# Mutating a helical minibinder against a Pseudonocardia NTF2 family protein

The binder covered a mixed surface on a nuclear transport factor 2 family protein from Pseudonocardia. A helix and several strands presented aliphatic and aromatic side chains, bordered by a polar loop and scattered charges. All structures and effects described here were computed, and none came from a binding measurement.

Target sequence: MTDIQAFADRYVAIWNEADPATRRAAVDELWAPDATEYTDTREHRGHAALRERVRSSHDELVADKGYRFHRDGPAHGHHGTVAFRAVMRPAAGGDVEWSALIVARLDDEGRIREDHQFALAP

Starting binder, 75 residues: NLFDELPEEDQELVRYAKRLIEPAIEAKKKAKSPEEVEKINKKAVIRVNIFLASQGADDEERKRVIAAIKEILSQ

Predicted structure:
């Protein structure tokens, strides 16, 4: 049985991971091979698309702009679904600049079958 | 106009981005100087860039959406 707090922490950590090979491996481990991530305006299906989607956001927001992602509060879950909030703020300190609600549906092996990332309005 | 020339996916990004800049449009109504207006606009563009990065938009998509948003902010 997946520890939902650990799952949420692993999800958030992927976006902060600076080593490309480690980040890519984490994507492959966390999402099922045919999984889909839905954001507010698009979808990313399969490991290749998910690796690129995670790389793009990491490189732009974490590597280039110096932001960091954090889980905001506890994760909740039932019936193979896990929900939690995440926030982004400057690593050097400062206000939250972005937040989201993440809802992930897991397969029988504890990997993401699909997840939704809802950007929260400022 | 620039909006109608955008691919369908970009038009969805612009619709979301327009919601994000609504507070800036309201704040500019109370701005006391051109310098304050520029600060408000700059912050709004930063917020839109963060949103676009969160959606996985590529460089060309970001350029097109930002151009459309800047046109709206200039009105």
């Amino acid at each position: 049985m997946t520890d939902i707090q650990a799952f949420a922490d692993r999800y958030v950590a992927i976006w902060n991971e600076a080593d490309p090979a480690t980040r890519r491996a984490a994507v492959d481990e966390l999402w099922a091979p045919d999984a889909t991530e839905y954001t507010d305006t698009r979808e990313h299906r399969g490991h290749a698309a998910l690796r690129e989607r995670v790389r793009s956001s990491h490189d732009e927001l974490v590597a280039d702009k110096g932001y960091r992602f954090h889980r905001d509060g506890p994760a909740h879950g039932h019936h193979g679904t896990v929900a939690f909030r995440a926030v982004m703020r400057p690593a050097a300190g400062g206000d939250v600049e972005w937040s989201a609600l993440i809802v992930a549906r897991l397969d029988d092996e504890g990997r993401i079958r699909e997840d939704h990332q809802f950007a929260l309005a400022p | 106009n620039l909006f109608d020339e955008l691919p369908e996916e970009d038009q969805e990004l612009v619709r979301y981005a327009k919601r994000l800049i609504e507070p800036a449009i309201e704040a500019k109504k109370k701005a006391k100087s051109p310098e304050e207006v520029e600060k408000i606009n700059k912050k709004a563009v930063i917020r839109v860039n963060i949103f676009l990065a969160s959606q996985g938009a590529d460089d060309e998509e970001r350029k097109r959406v930002i151009a459309a948003i800047k046109e709206i902010l200039s009105q």

In the starting model, binder helix 2 lay against the target's hydrophobic patch and polar loop, with helices 1 and 3 touching the edges. A script chose the mutations, all in the binder. Each candidate was made from, and compared with, the best design so far, called the working design.

## Tyr16Trp and Ala53Leu

This pair was predicted to be harmless, without being an improvement. Trp16 in helix 1 rested on target Asp40 and Thr41, as tyrosine had. Leu53 in helix 2 kept alanine's contacts with target Glu60 and Leu61 and its backbone hydrogen bond to Ser57. The extra bulk found no new partners, and neither mutation was kept.

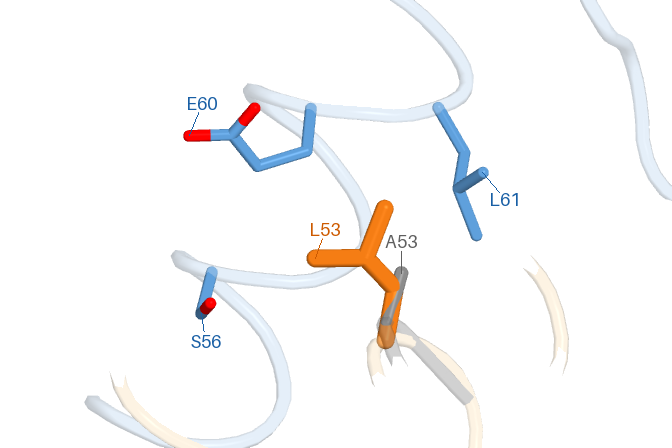
Ala53Leu near target Ser56, Glu60 and Leu61, with the old side chain gray, the new one orange and target residues blue. The close-ups each come from a single predicted structure, whose polar contacts are dashed; the discussion ignores those that don't recur across predictions.

## Tyr16Phe and Gln55Tyr

The candidate was far inferior by the score and was discarded. It could not be placed reliably on the target, so its contacts were unknown. Gln55 in helix 2 had hydrogen-bonded to target Thr39, Asp40 and Thr41, a network that a bulky ring would probably disrupt. Losing the Tyr16 hydroxyl may also have contributed.

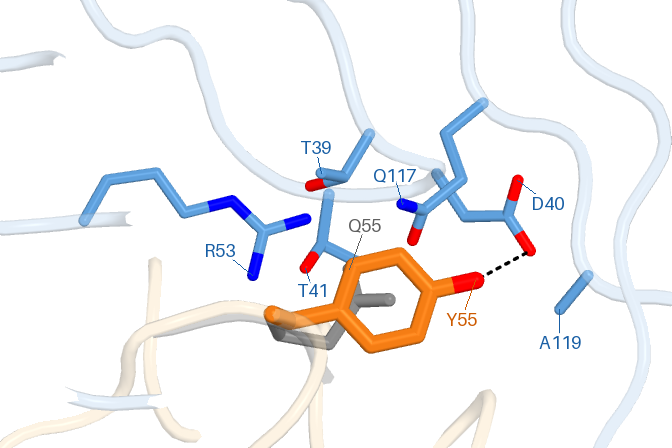
Gln55Tyr with target Thr39, Asp40, Thr41, Arg53, Gln117 and Ala119.

## Glu9Ala and Glu61Leu

These mutations left the score about level and were not adopted. Both glutamates, in helices 1 and 3, had formed salt bridges with target Arg42, which their replacements only grazed. Binder Asp10 paired with that arginine instead, perhaps compensating.

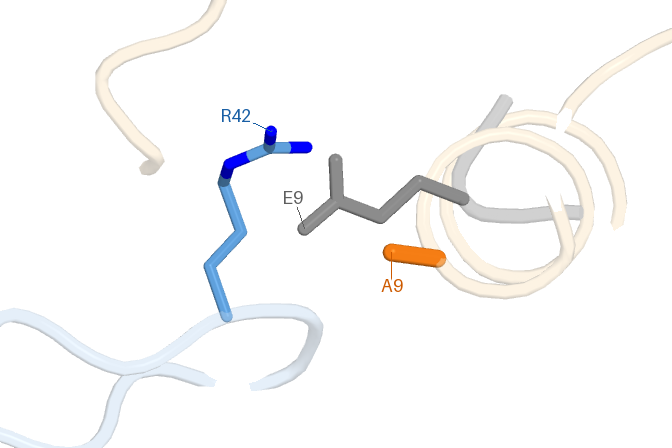
Glu9Ala beside target Arg42.

## Arg47Val

Valine here was predicted to be harmless but no help, so arginine stayed. This helix 2 residue had only brushed target Glu97 and Pro122, and valine made no lasting contact. The salt bridge from binder Glu9 to target Arg42 also disappeared, at little apparent cost.

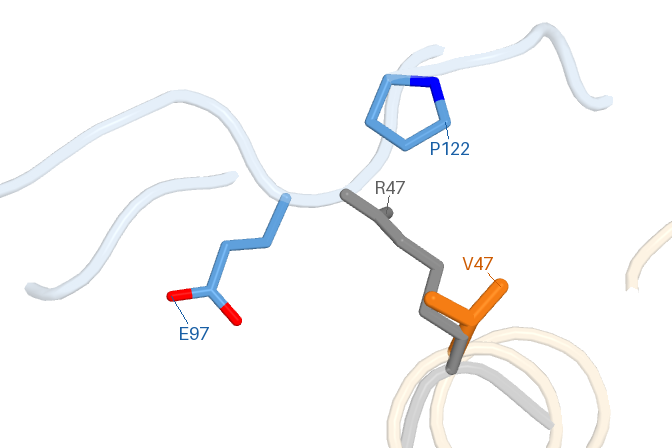
Arg47Val with target Glu97 and Pro122.

## Arg47Phe and Glu61Met

A weaker binder was expected from this pair, and it was dropped. Phe47 settled against target Pro122, while Met61 lay along target Arg42 without the former salt bridge. Binder Glu12 lost touch with target Thr41, and binder Ser54 lost its hydrogen bond to target Trp98. Those wider changes may explain the decline, but neither mutation could be singled out.

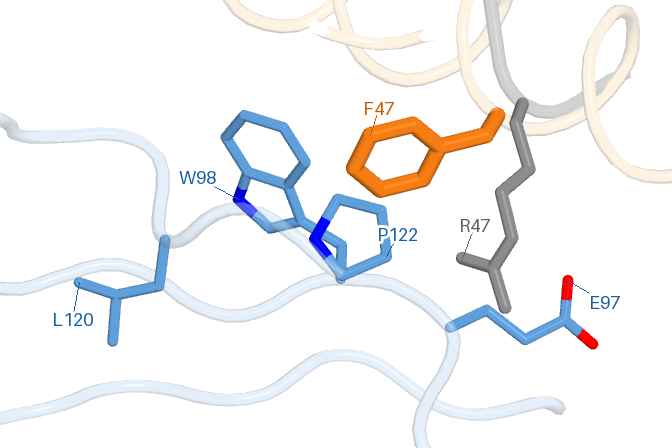
Arg47Phe with target Glu97, Trp98, Leu120 and Pro122.

## Leu20Val

This candidate was superior by the score and became the working design. Neither side chain at this helix 1 position held any steady contact with the target. Yet binder Arg47 now formed a salt bridge with target Glu97 and a hydrogen bond to the Val96 backbone, and binder Ile50 also reached Glu97. Binder Ala53 let go of target Ser57 and Glu60. The smaller residue probably acted indirectly, changing how the helices sat.

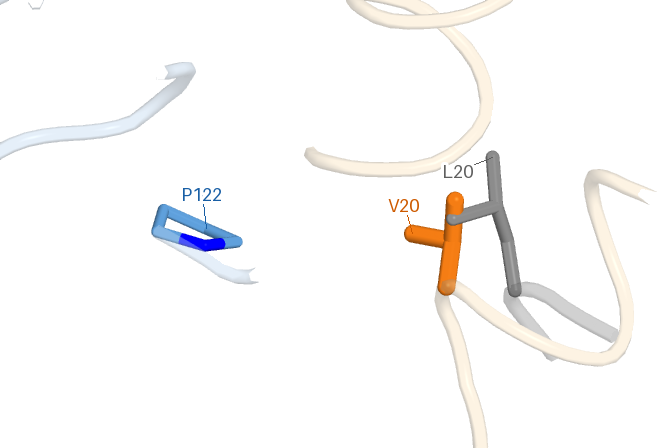
Leu20Val with target Pro122.

## Leu13Arg

Arginine was predicted to be harmful, so leucine remained in helix 1. Arg13 still lay against target Thr41 but brought positive charge close to Arg42. Binder Glu9 lost its salt bridge to that arginine, and binder Arg47 its bond to the target Val96 backbone. Although binder Ala53 regained its earlier contacts, repulsion and a shifted fit plausibly outweighed them.

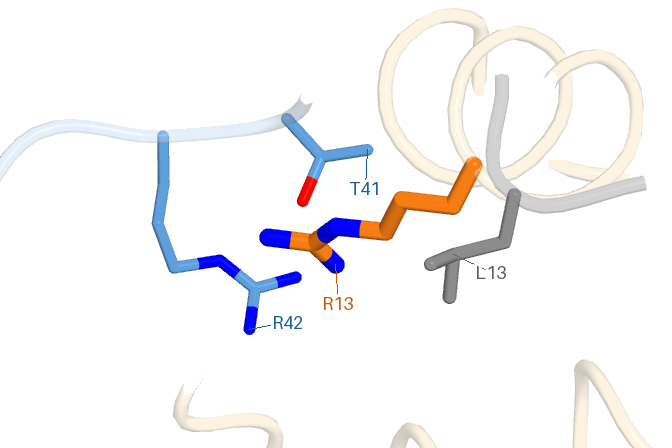
Leu13Arg beside target Thr41 and Arg42.

## Glu9Lys

The charge reversal made little difference to the score and was not retained. Lys9 still touched target Arg42, although the salt bridge had become a meeting of like charges. As with the earlier alanine, this suggested that the Glu9 bridge contributed little.

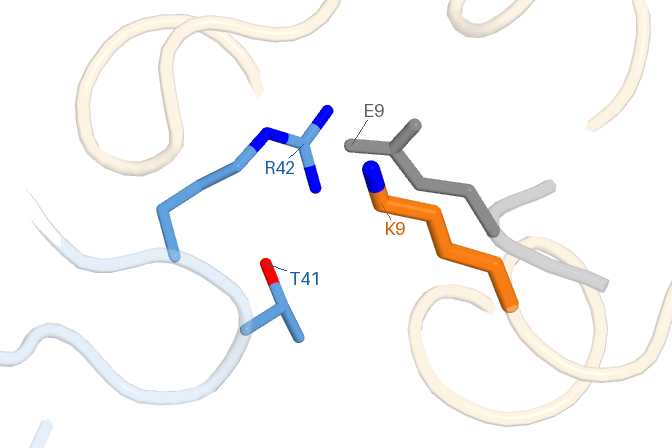
Glu9Lys beside target Thr41 and Arg42.

## Glu12Gln and Gln55Glu

Together these were expected to give a stronger binder, and both were carried forward. Gln12 in helix 1 loosened its contact with target Thr41. Glu55 kept the hydrogen bonds to target Thr39, Thr41 and the loop backbone, but lost the one to the Asp40 side chain, now a like-charged neighbor. A carboxylate accepts bonds well from hydroxyls and backbone amides, which may have offset the repulsion. Binder Pro23 and Phe51 also gained contacts with target Ala121 and Asp40, respectively. Credit could not be divided between the mutations.

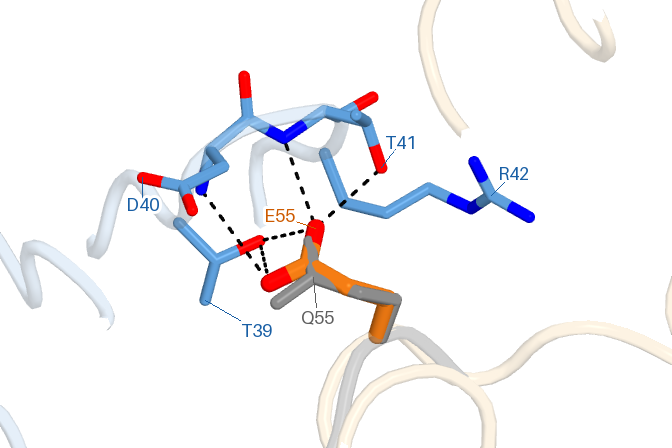
Gln55Glu with target Thr39, Asp40, Thr41 and Arg42.

## Arg47Gly and Arg62Met

The pair was predicted to be very harmful and was rejected. Gly47 gave up arginine's contacts with target Val96, Glu97 and Pro122, while Met62 in helix 3 lost the salt bridge to target Glu60. Binder Lys43 also parted from target Asp95. Arg47 had more to lose than when valine was tried, and glycine may additionally have destabilized helix 2.

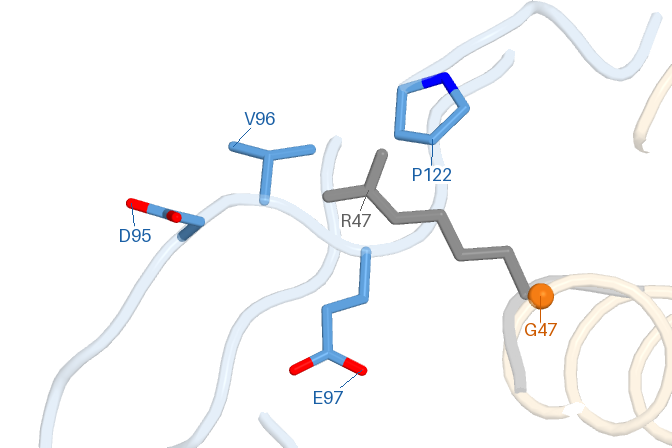
Arg47Gly with target Asp95, Val96, Glu97 and Pro122.

## Glu8Pro and Ser54Gln

By the score this candidate was superior, and it became the working design. Position 8 in helix 1 stayed clear of the target. In helix 2, Gln54 kept the backbone bond to target Arg53 and exchanged serine's hydrogen bond to Trp98 for one to Ser57. It lay against target Leu61 and Phe69 as well as Trp98. Better filling of this site was the likelier explanation, though proline was not tested alone.

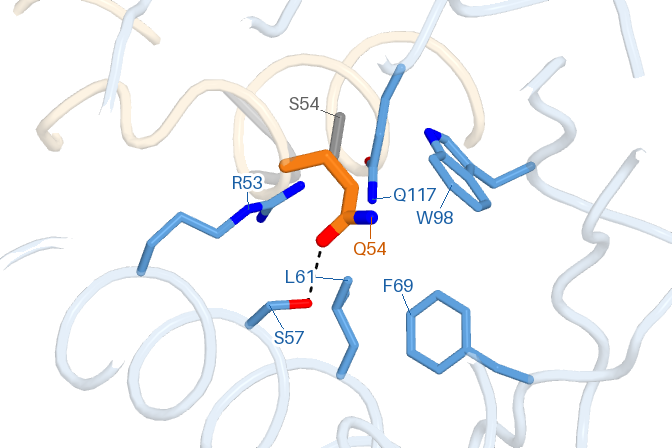
Ser54Gln with target Arg53, Ser57, Leu61, Phe69, Trp98 and Gln117.

## Ile50Val and Arg62Gln

This combination was expected to bind more weakly and was set aside. Val50 in helix 2 preserved isoleucine's contacts with target Leu61, Tyr67, Met88 and Trp98. Gln62 lost the salt bridge to target Glu60, the more obvious chemical cost, although the pair alone could not establish the cause.

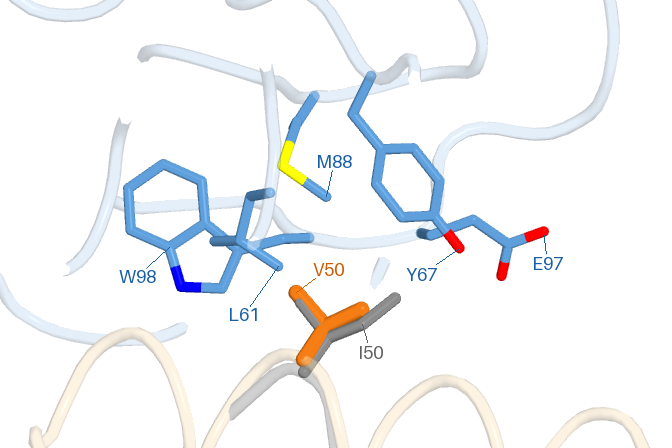
Ile50Val with target Leu61, Tyr67, Met88, Glu97 and Trp98.

## Arg62Gln

On its own, this mutation was inferior by the score, and arginine stayed. Gln62 had no persistent target contact. The salt bridge to target Glu60 therefore seemed worth more than any repulsion between arginine and nearby target Lys65, and its loss could account for the preceding result.

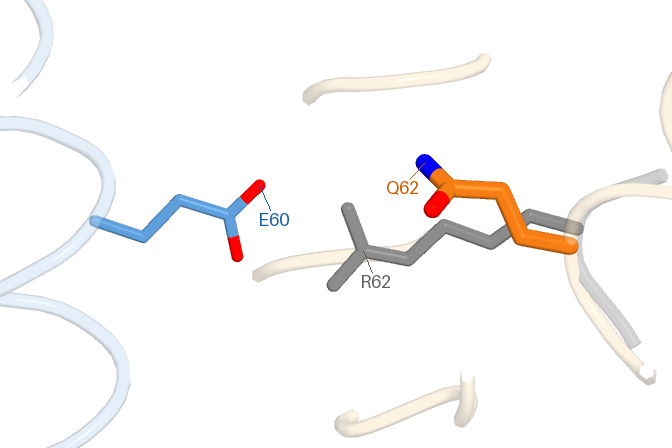
Arg62Gln with target Glu60.

## Ile46Arg

The predicted effect was neutral, leaving the working design unchanged. In helix 2, isoleucine had only skimmed target Tyr67, whereas Arg46 formed a salt bridge with Glu97. Binder Lys43 meanwhile lost its bridges to target Asp95 and Glu97, so one basic residue apparently displaced another.

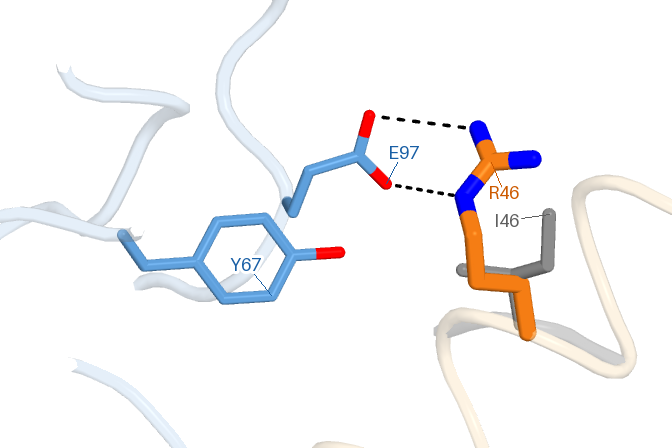
Ile46Arg with target Tyr67 and Glu97.

## Gly56Asn and Asp59Pro

Neither a stronger nor a weaker binder was expected, and the pair was not kept. In the loop after helix 2, Asn56 replaced glycine's faint contact with target Arg42 with a hydrogen bond to His44. Position 59 in helix 3 remained off the interface. The added bond brought no evident net benefit.

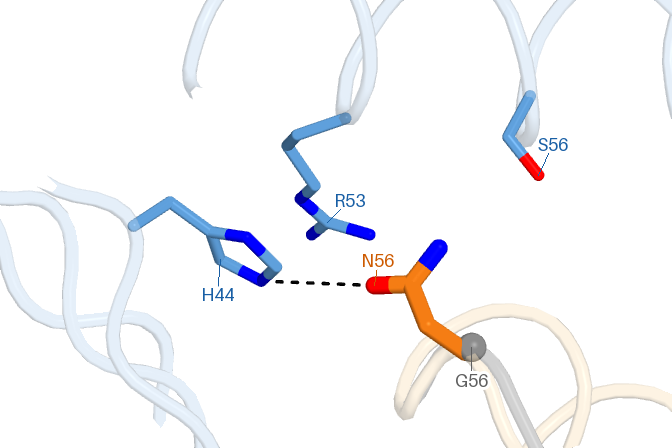
Gly56Asn with target His44, Arg53 and Ser56.

## Ile50Asn

Asparagine was predicted to be harmless, though isoleucine was retained. Asn50 gave up contact with target Leu61 and Trp98 but still touched Tyr67 and Met88, and it hydrogen-bonded to Tyr67 and the Glu97 backbone. These polar partners probably made up for the lost hydrophobic surface.

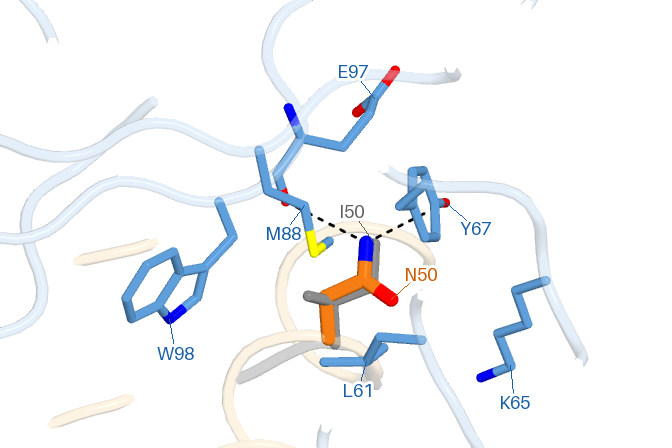
Ile50Asn with target Leu61, Lys65, Tyr67, Met88, Glu97 and Trp98.

## Ile50Asn and Arg62Gln

The two together were inferior by the score and were discarded. Asn50 again bonded to target Tyr67 and the Glu97 backbone, while Gln62 again lacked the bridge to target Glu60. Given the single mutations, position 62 was the probable cause. A new hydrogen bond from binder Gln54 to target Gln117 did not rescue the candidate.

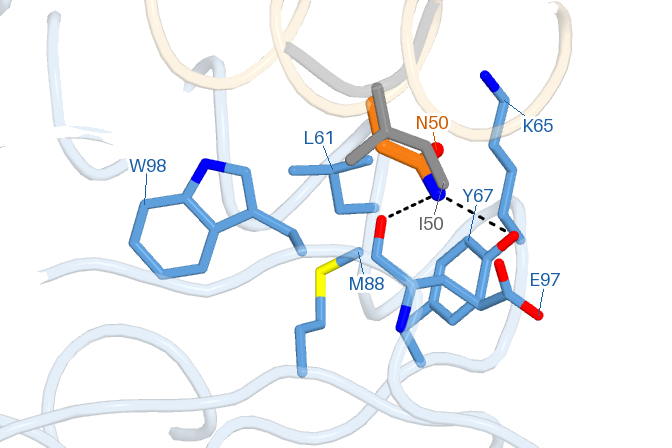
Ile50Asn with target Leu61, Lys65, Tyr67, Met88, Glu97 and Trp98.

## Gln54Ser and Glu55Gln

Restoring these starting residues was predicted to be harmful, so the working design stood. Ser54 recovered its hydrogen bond to target Trp98 but lost the side-chain contacts with Ser57, Leu61 and Phe69. Gln55 kept glutamate's hydrogen bonds without the like charge beside target Asp40. Binder Arg47, Ile50 and Phe51 also lost some packing. The contacts pointed more to position 54, without isolating it.

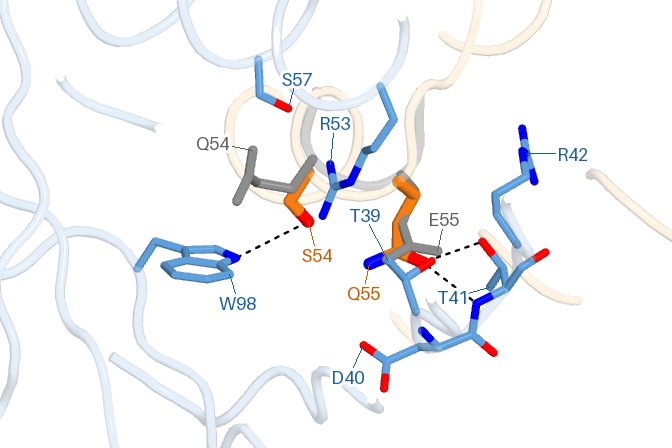
Glu55Gln and Gln54Ser with target Thr39, Asp40, Thr41, Arg42, Arg53, Ser57 and Trp98.

## The final design

The best design carried Glu8Pro, Glu12Gln, Leu20Val, Ser54Gln and Gln55Glu. It was far superior to the start by the score, and its interface was predicted with confidence.

Final sequence: NLFDELPPEDQQLVRYAKRVIEPAIEAKKKAKSPEEVEKINKKAVIRVNIFLAQEGADDEERKRVIAAIKEILSQ

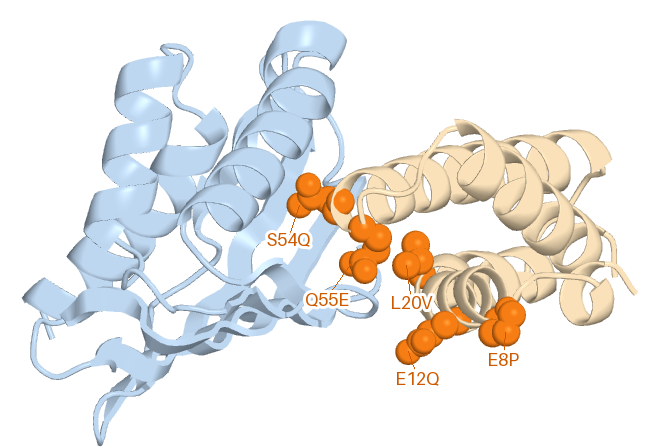
The final complex, with the target pale blue, the binder pale orange and side chains that differ from the start as orange spheres.

## What this target wants from a binder

The predictions favored an interface carried by helix 2. At binder position 55, glutamate or glutamine could hydrogen-bond to the target's Thr39 to Arg42 loop. At 54, glutamine appeared preferable to serine, reaching target Ser57, Leu61, Phe69 and Trp98. Position 50 accepted either isoleucine on the hydrophobic patch or asparagine bonding to its polar groups, while binder Phe51 covered target Asp40 and Ala119.

Around that center, the models favored positive charges facing target acids: binder Lys43 and Arg47 toward Asp95 and Glu97, and most clearly binder Arg62 toward Glu60. In helix 1, they preferred leucine at 13, against target Thr41, and valine at 20, just off the interface.

The predictions argued against neutralizing Arg62 or placing arginine at 13. Tyrosine at 55 and glycine or phenylalanine at 47 also looked risky, although each was tested only in a pair. An extra basic residue at 46, or preserving the acid at 9, offered little predicted benefit.